Nanobody variants against a bacterial 3-hydroxybutyryl-CoA dehydratase

The target is a bacterial 3-hydroxybutyryl-CoA dehydratase, modelled with this sequence: MLVGCLVPGVTKKITREKINKYAQASGDFNPLHIDEEFARKTVFKGTIAHGLLSAAYISEMMSNWLGESWLEGGELEVSFLHPVRSGDTITAGGKVIDISQNGSAEKIICEVYCQNQEGDLVIKGLCSCKINKYSKGV

The starting nanobody, numbered sequentially along its chain, is: QVQLQESGGGLVQPGGSLRLSCAASGSISSSTVMGWYRQAPGKQRELVAAITAGGSTNYADSVKGRFTISRDNAKNTVYLQMNSLKPEDTAVYYCTAYDYFPDRLYWGQGTQVTVSS

Here is the predicted structure of the unmutated complex.
Amino acid sequence: MLVGCLVPGVTKKITREKINKYAQASGDFNPLHIDEEFARKTVFKGTIAHGLLSAAYISEMMSNWLGESWLEGGELEVSFLHPVRSGDTITAGGKVIDISQNGSAEKIICEVYCQNQEGDLVIKGLCSCKINKYSKGV
Amino acid sequence: QVQLQESGGGLVQPGGSLRLSCAASGSISSSTVMGWYRQAPGKQRELVAAITAGGSTNYADSVKGRFTISRDNAKNTVYLQMNSLKPEDTAVYYCTAYDYFPDRLYWGQGTQVTVSS
């Protein structure tokens, strides 16, 4: 693994069904995401997806790539830059920007992002993960 | 806790200008959508303008070309430059903010704008 390596991306269509399922799974029933009448009166003029639903695709991308190492010690720090709505297509991506050693473990740092179908940056941020050979065997 | 502090309201003659400011304080992230609503006496609250953390803007048709929204992300502050003011712009102007985490909408207390000769 080298600095500059691209993370294998993930692309998802955002649907009303996915947003509603995320509300159920997360317990976040803020009417901004599920009540069109309420949301129409907000600055968004309609419902938007939960920010954390979109961030979950970055976590999915990292889990697909790094497996249990991501699940055991992955960290994610992101900024939300653009709303996501039902009907949008979101692509998560990333690039390795730093690799450091601490004994037998490596710590990687990646730039990560989500973009919509128009190329708007929806999320940007950093993530980190420690890779330890013993963690993969358990 | 998050607090929104508006300033810059006042009395102005038709054709004049005002600049509203709203600073967000407390546990609010830089990942916000900020904006302005207004409410005239006897009317429903209406959206005036909004701006995302990424800089995308949205305006009510009644203010396009006259009002400009901007923000300073480092200060969590949103501004509304109001030019060519009309008596119809008279209202209480409310700052609003949406913070994606913890997924909350916030409202300010409002500032009065009065446009009259």

All structures and binding outcomes described here are computed predictions, and none has been measured experimentally.

The first variant introduces L105F in CDR3 of the starting nanobody, where the leucine rests against target F38. The modelled interface improves greatly, and this variant becomes the template for further edits. F105 lies against target L32, T42 and F44 instead. The broader ring probably covers this largely nonpolar patch more fully than leucine can.

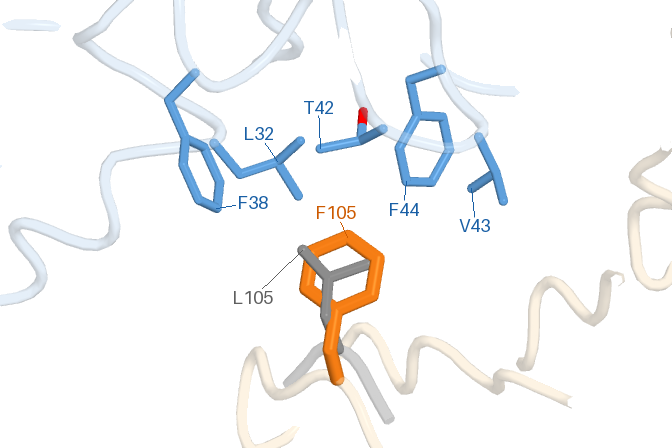
L105F with target L32, F38, T42, V43 and F44, showing the old side chain in gray, the new one in orange and target residues in blue. Dashes in these pictures mark polar contacts in a single prediction; a bond that most other predictions lack is treated as absent in the text.

D103E lengthens a CDR3 aspartate that hydrogen-bonds to target N30 and H33 and sits near the like charge of target D28. The result is a large deterioration of the modelled interface. E103 still bonds to H33 and remains near D28, but loses N30. Although T52 and Y100 gain contacts elsewhere, the shorter side chain appears to fit this polar site better.

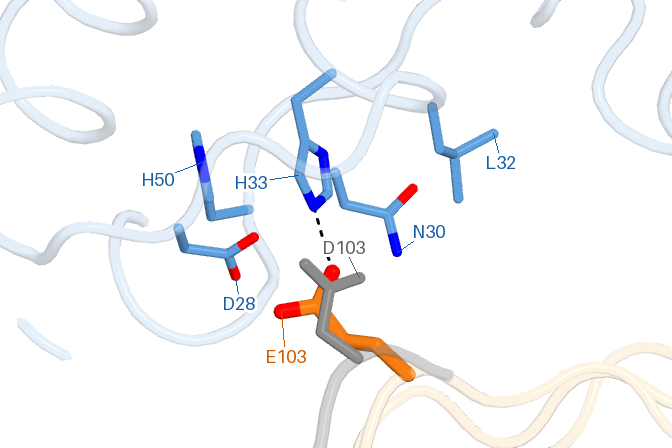
D103E with target D28, N30, L32, H33 and H50.

The next variant combines S56K in CDR2 with T96Y in CDR3. S56 only grazes target H82, and T96 only grazes target V43. The modelled interface deteriorates sharply. K56 lies along H82 and forms a salt bridge with target D120, and Y96 meets V43, but F105 loses target F44. The tyrosine may disturb the seating of F105, although the two edits cannot be judged separately.

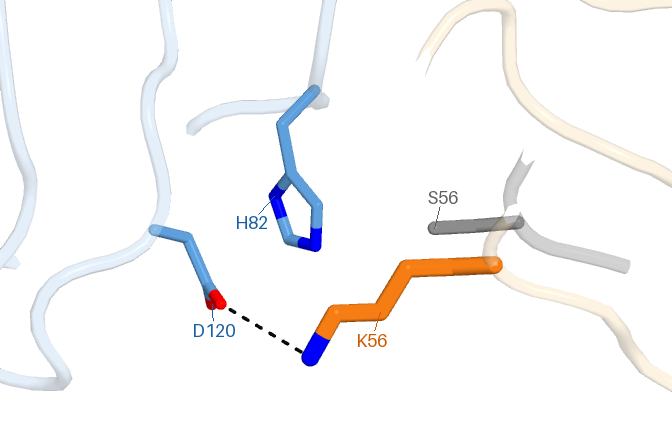
S56K with target H82 and D120.

A50Q places glutamine at a CDR2 position where alanine sits against target V43. The modelled interface deteriorates severely, and the nanobody has no reliable placement on the target. A likely explanation is that V43 approaches too closely to leave room for a longer side chain.

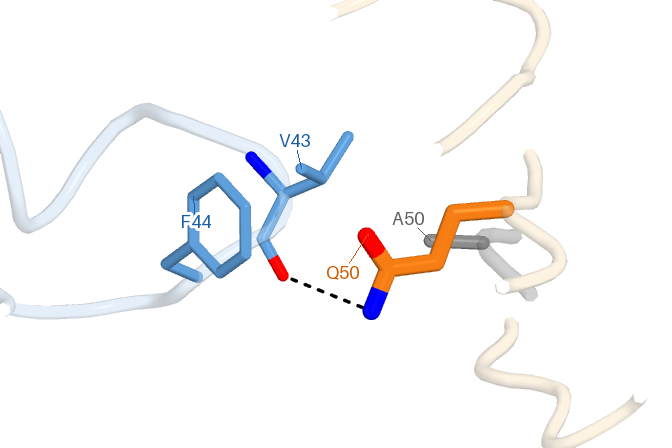
A50Q with target V43 and F44.

F105Q replaces the ring that contacts target L32, T42 and F44 with a polar amide. A large deterioration of the modelled interface follows. Q105 merely brushes target V43, and a new backbone hydrogen bond between binder G54 and target L81 does not compensate. Glutamine is probably a poor partner for the nonpolar surface that phenylalanine covers.

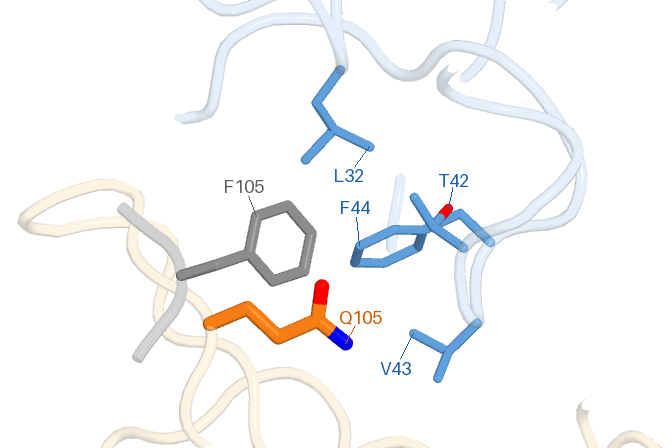
F105Q with target L32, T42, V43 and F44.

F101P and F105I together change two CDR3 phenylalanines, the first touching target L52 and the second target L32, T42 and F44. The modelled interface deteriorates greatly, leaving the binding geometry uncertain. Proline may constrain the loop, and isoleucine may cover less of the target than a ring does, but either edit could be responsible.

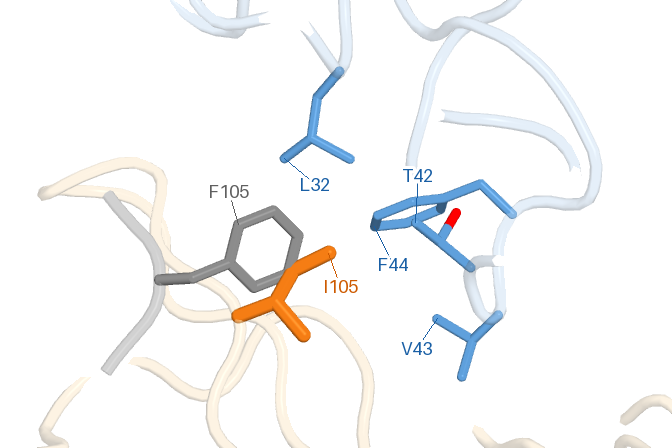
F105I with target L32, T42, V43 and F44.

A50L puts a larger hydrophobic residue in place of the alanine facing target V43. The modelled interface deteriorates markedly, and no dependable arrangement of the complex emerges. Since polar glutamine and nonpolar leucine give the same result, the limit at position 50 is probably size.

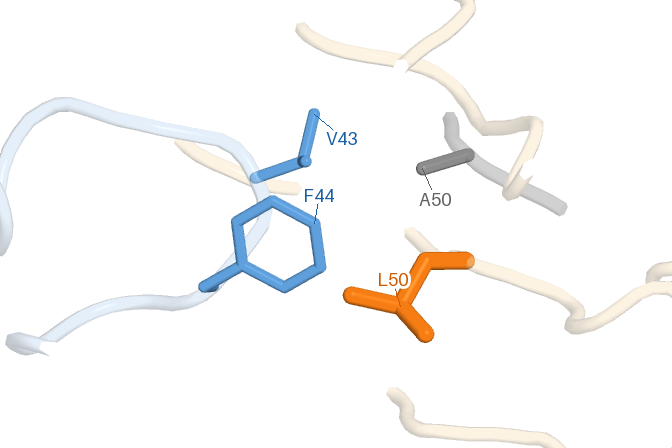
A50L with target V43 and F44.

V33D introduces an acid into CDR1, replacing a valine that touches target V43 and F44. Here the modelled interface improves, and the variant becomes the template. D33 keeps only the F44 contact, but CDR2 engages target L81: T52 and G54 hydrogen-bond to its backbone, and A53 rests against it. The benefit seems indirect, perhaps a better seating of CDR2, since the aspartate's own contacts do not explain it.

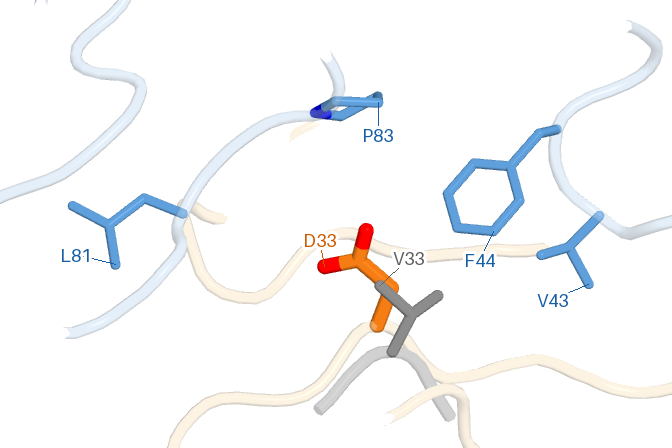
V33D with target V43, F44, L81 and P83.

F105Y adds a hydroxyl to the ring lying against target L32, T42 and F44. With this edit the modelled interface deteriorates. Y105 keeps T42 and hydrogen-bonds to the backbone of target V43, but leaves L32 and F44, while binder S31 loses target S79. The hydroxyl may draw the ring away from nonpolar contacts that are worth more than the new bond.

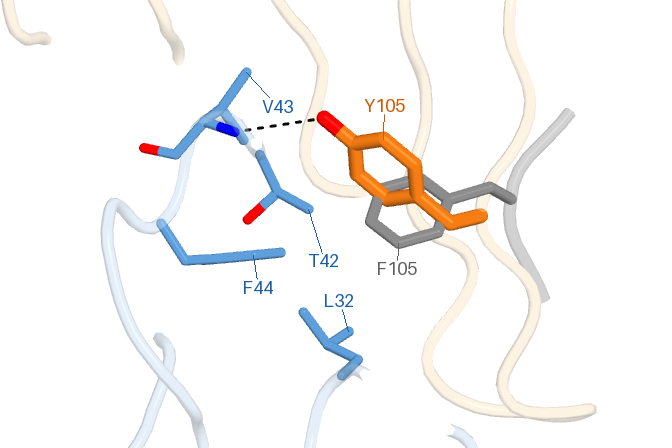
F105Y with target L32, T42, V43 and F44.

A53V enlarges the CDR2 alanine that rests against target L81. The modelled interface deteriorates substantially. V53 still touches L81, but the hydrogen bond from binder T52 to that residue's backbone disappears. The branched side chain plausibly holds the loop too far out for this bond to form.

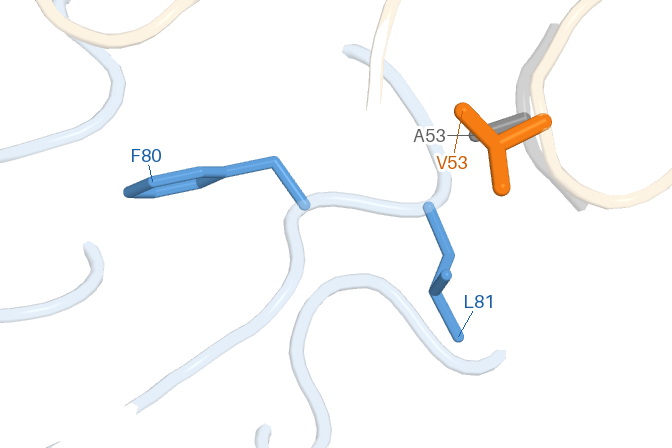
A53V with target F80 and L81.

Y100W is paired with F105V in CDR3. In the template, Y100 contacts target F80, and F105 contacts target L32, T42 and F44. The pair causes a severe deterioration of the modelled interface, with no well-defined position for the nanobody. Loss of the ring at 105 is a plausible cause, given F105Q, but the bulk of tryptophan may also contribute.

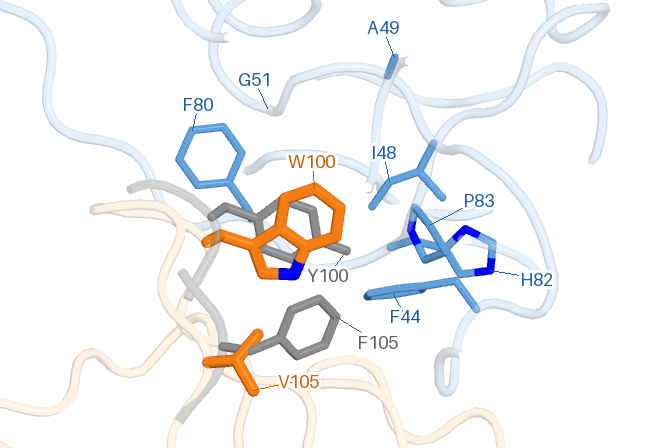
Y100W and F105V with target F44, I48, A49, G51, F80, H82 and P83.

Another variant joins Y100W to T96P, changing the tyrosine on target F80 and a threonine that only skims target V43. The modelled interface deteriorates. W100 reaches target I48, G51, F80 and P83, F105 gains V43, and P96 makes no lasting contact. However, binder S31 loses target S79, and in the framework Y37 loses its hydrogen bond to target K41 while L47 loses target K45. Either edit may shift the nanobody enough to offset the wider reach of tryptophan.

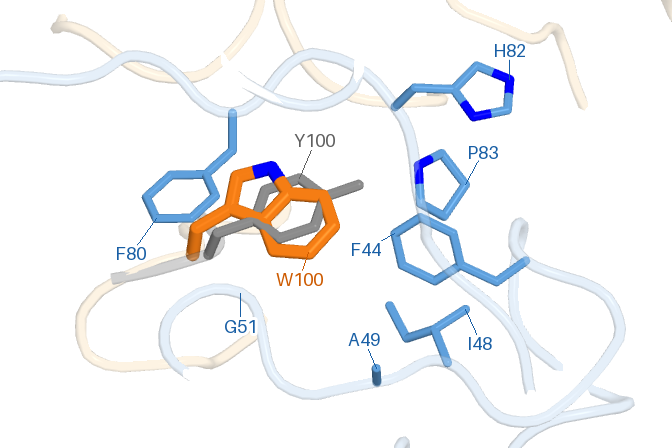
Y100W with target F44, I48, A49, G51, F80, H82 and P83.

S31Y replaces a CDR1 serine that touches target S79 and hydrogen-bonds to the backbone of target F80. The outcome is a deterioration of the modelled interface. Y31 spreads over target S79, L81 and K124, and binder N58 gains a hydrogen bond to target K45, but the bond to F80 is gone. A short hydroxyl side chain probably suits the exposed backbone of this strand better than a bulky ring.

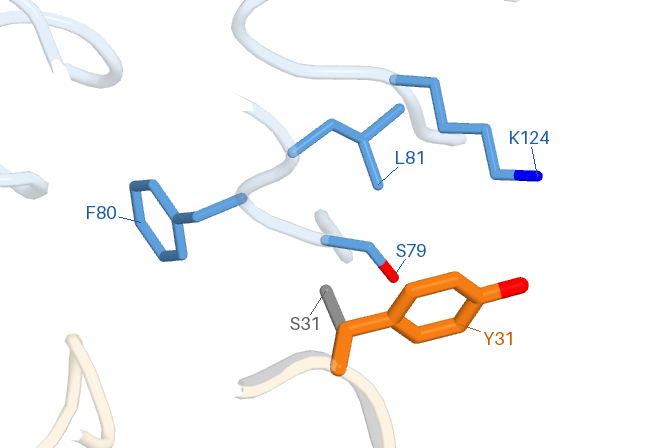
S31Y with target S79, F80, L81 and K124.

Y98L changes the CDR3 tyrosine that lies against target L32 and F44. The modelled interface deteriorates heavily, and the nanobody cannot be placed with any certainty. Leucine is hydrophobic, but it presumably lacks the reach and flat face needed to span these residues.

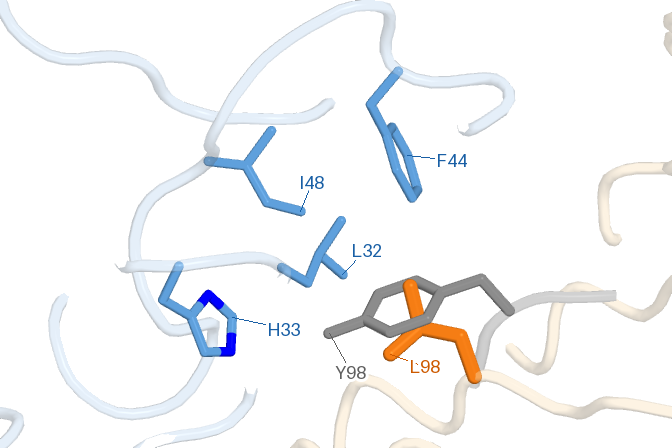
Y98L with target L32, H33, F44 and I48.

S31Y is next combined with G54P in CDR2. S31 touches target S79 and bonds to the backbone of target F80, while G54 shares a backbone hydrogen bond with target L81. The modelled interface deteriorates greatly, more than with S31Y alone. Y31 contacts S79 and L81, and P54 contacts L81, but the hydrogen bonds from positions 31, 52 and 54 vanish, as does the A53 contact. Proline, which is rigid and has no backbone NH, probably adds to the damage by disrupting the pairing of CDR2 with L81.

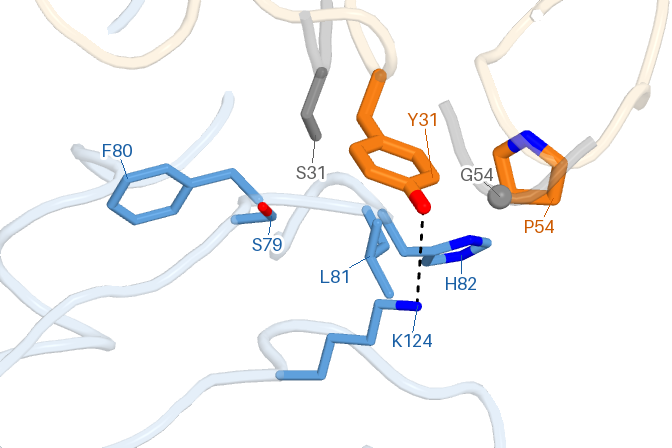
S31Y and G54P with target S79, F80, L81, H82 and K124.

N58D in CDR2 accompanies P102R in CDR3. N58 lightly brushes target V43 and K45, and P102 has no persistent contact with the target. The modelled interface improves, and both edits enter the template. D58 forms a salt bridge with K45, while R102 stays clear of the target. Binder F101 moves from target L52 to V78 and F80, and S31 shifts its packing from target S79 to F80. Both the charge pair and a CDR3 loop freed of proline could contribute, and neither edit is tested alone.

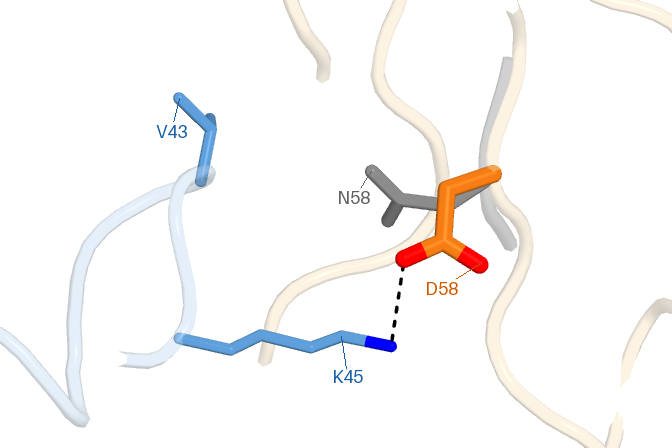
N58D with target V43 and K45.

Y98K substitutes lysine for the tyrosine against target L32 and F44. The modelled interface deteriorates sharply, with no trustworthy binding geometry. A flexible, charged side chain is an unlikely match for this nonpolar surface, and together with Y98L the result suggests that the position needs an aromatic ring.

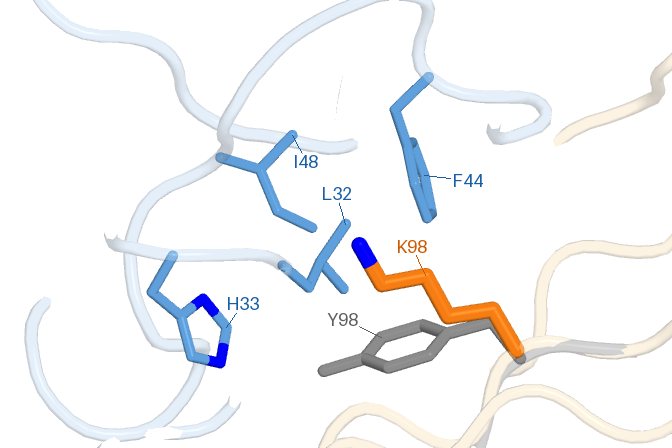
Y98K, laid onto the template's pose, with target L32, H33, F44 and I48.

Y100D exchanges the tyrosine on target F80 for a small acid. The deterioration of the modelled interface is large. D100 still touches F80, but binder S31 loses both its packing and its hydrogen bond there, and T52 loses its bond to target L81. The tyrosine ring may help hold CDR1 and CDR2 in position against this stretch of the target.

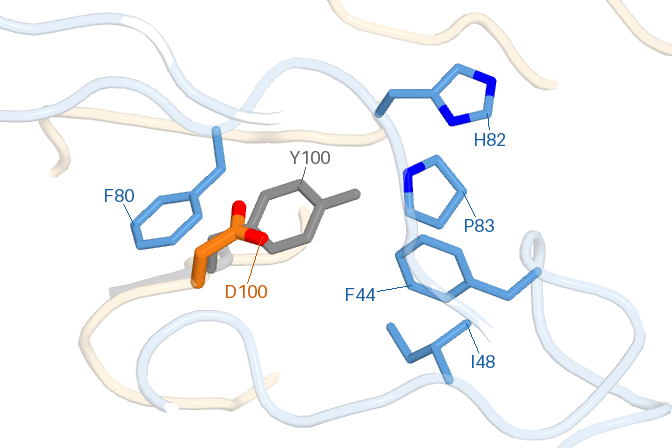
Y100D with target F44, I48, F80, H82 and P83.

The best design overall carries V33D, N58D, P102R and L105F. Its interface is predicted with confidence and is greatly improved over that of the starting nanobody. Its sequence is: QVQLQESGGGLVQPGGSLRLSCAASGSISSSTDMGWYRQAPGKQRELVAAITAGGSTDYADSVKGRFTISRDNAKNTVYLQMNSLKPEDTAVYYCTAYDYFRDRFYWGQGTQVTVSS

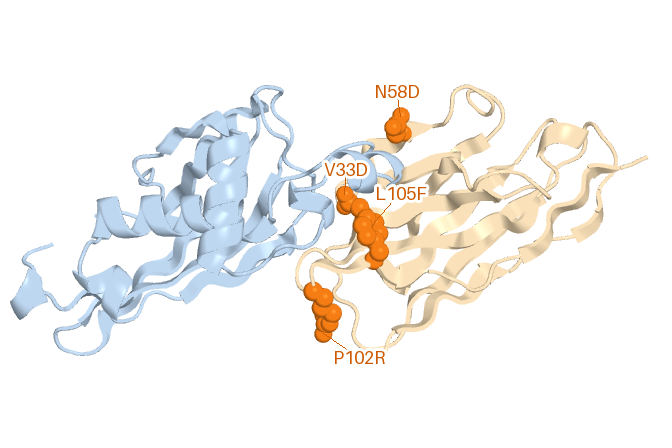
The final complex, with the target in pale blue, the nanobody in pale orange and the side chains that differ from the start as orange spheres.

For this target, the predictions favor aromatic cover of the nonpolar surface at target L32 and F44, with tyrosine at binder position 98 and phenylalanine at 105. Binder Y100 and F101 supply further rings against target F80. The backbone of target F80 and L81 is best met by small residues that allow close hydrogen bonding, namely binder S31, T52, A53 and G54. Target V43 favors alanine at position 50, beside framework Y37 and L47, which are never varied here.

The predictions also favor aspartate at three binder positions. D103 fits target N30 and H33, D33 appears to help seat CDR2, and D58 pairs with target K45, although its benefit is not separated from that of R102. The changes to avoid are added bulk at 31, 50 or 53, proline at 54, a longer acid at 103, loss of the rings at 98, 100 or 105, and a hydroxyl on the ring at 105. New contacts are generally not favored when they cost the existing backbone hydrogen bonds or the aromatic packing on target F44.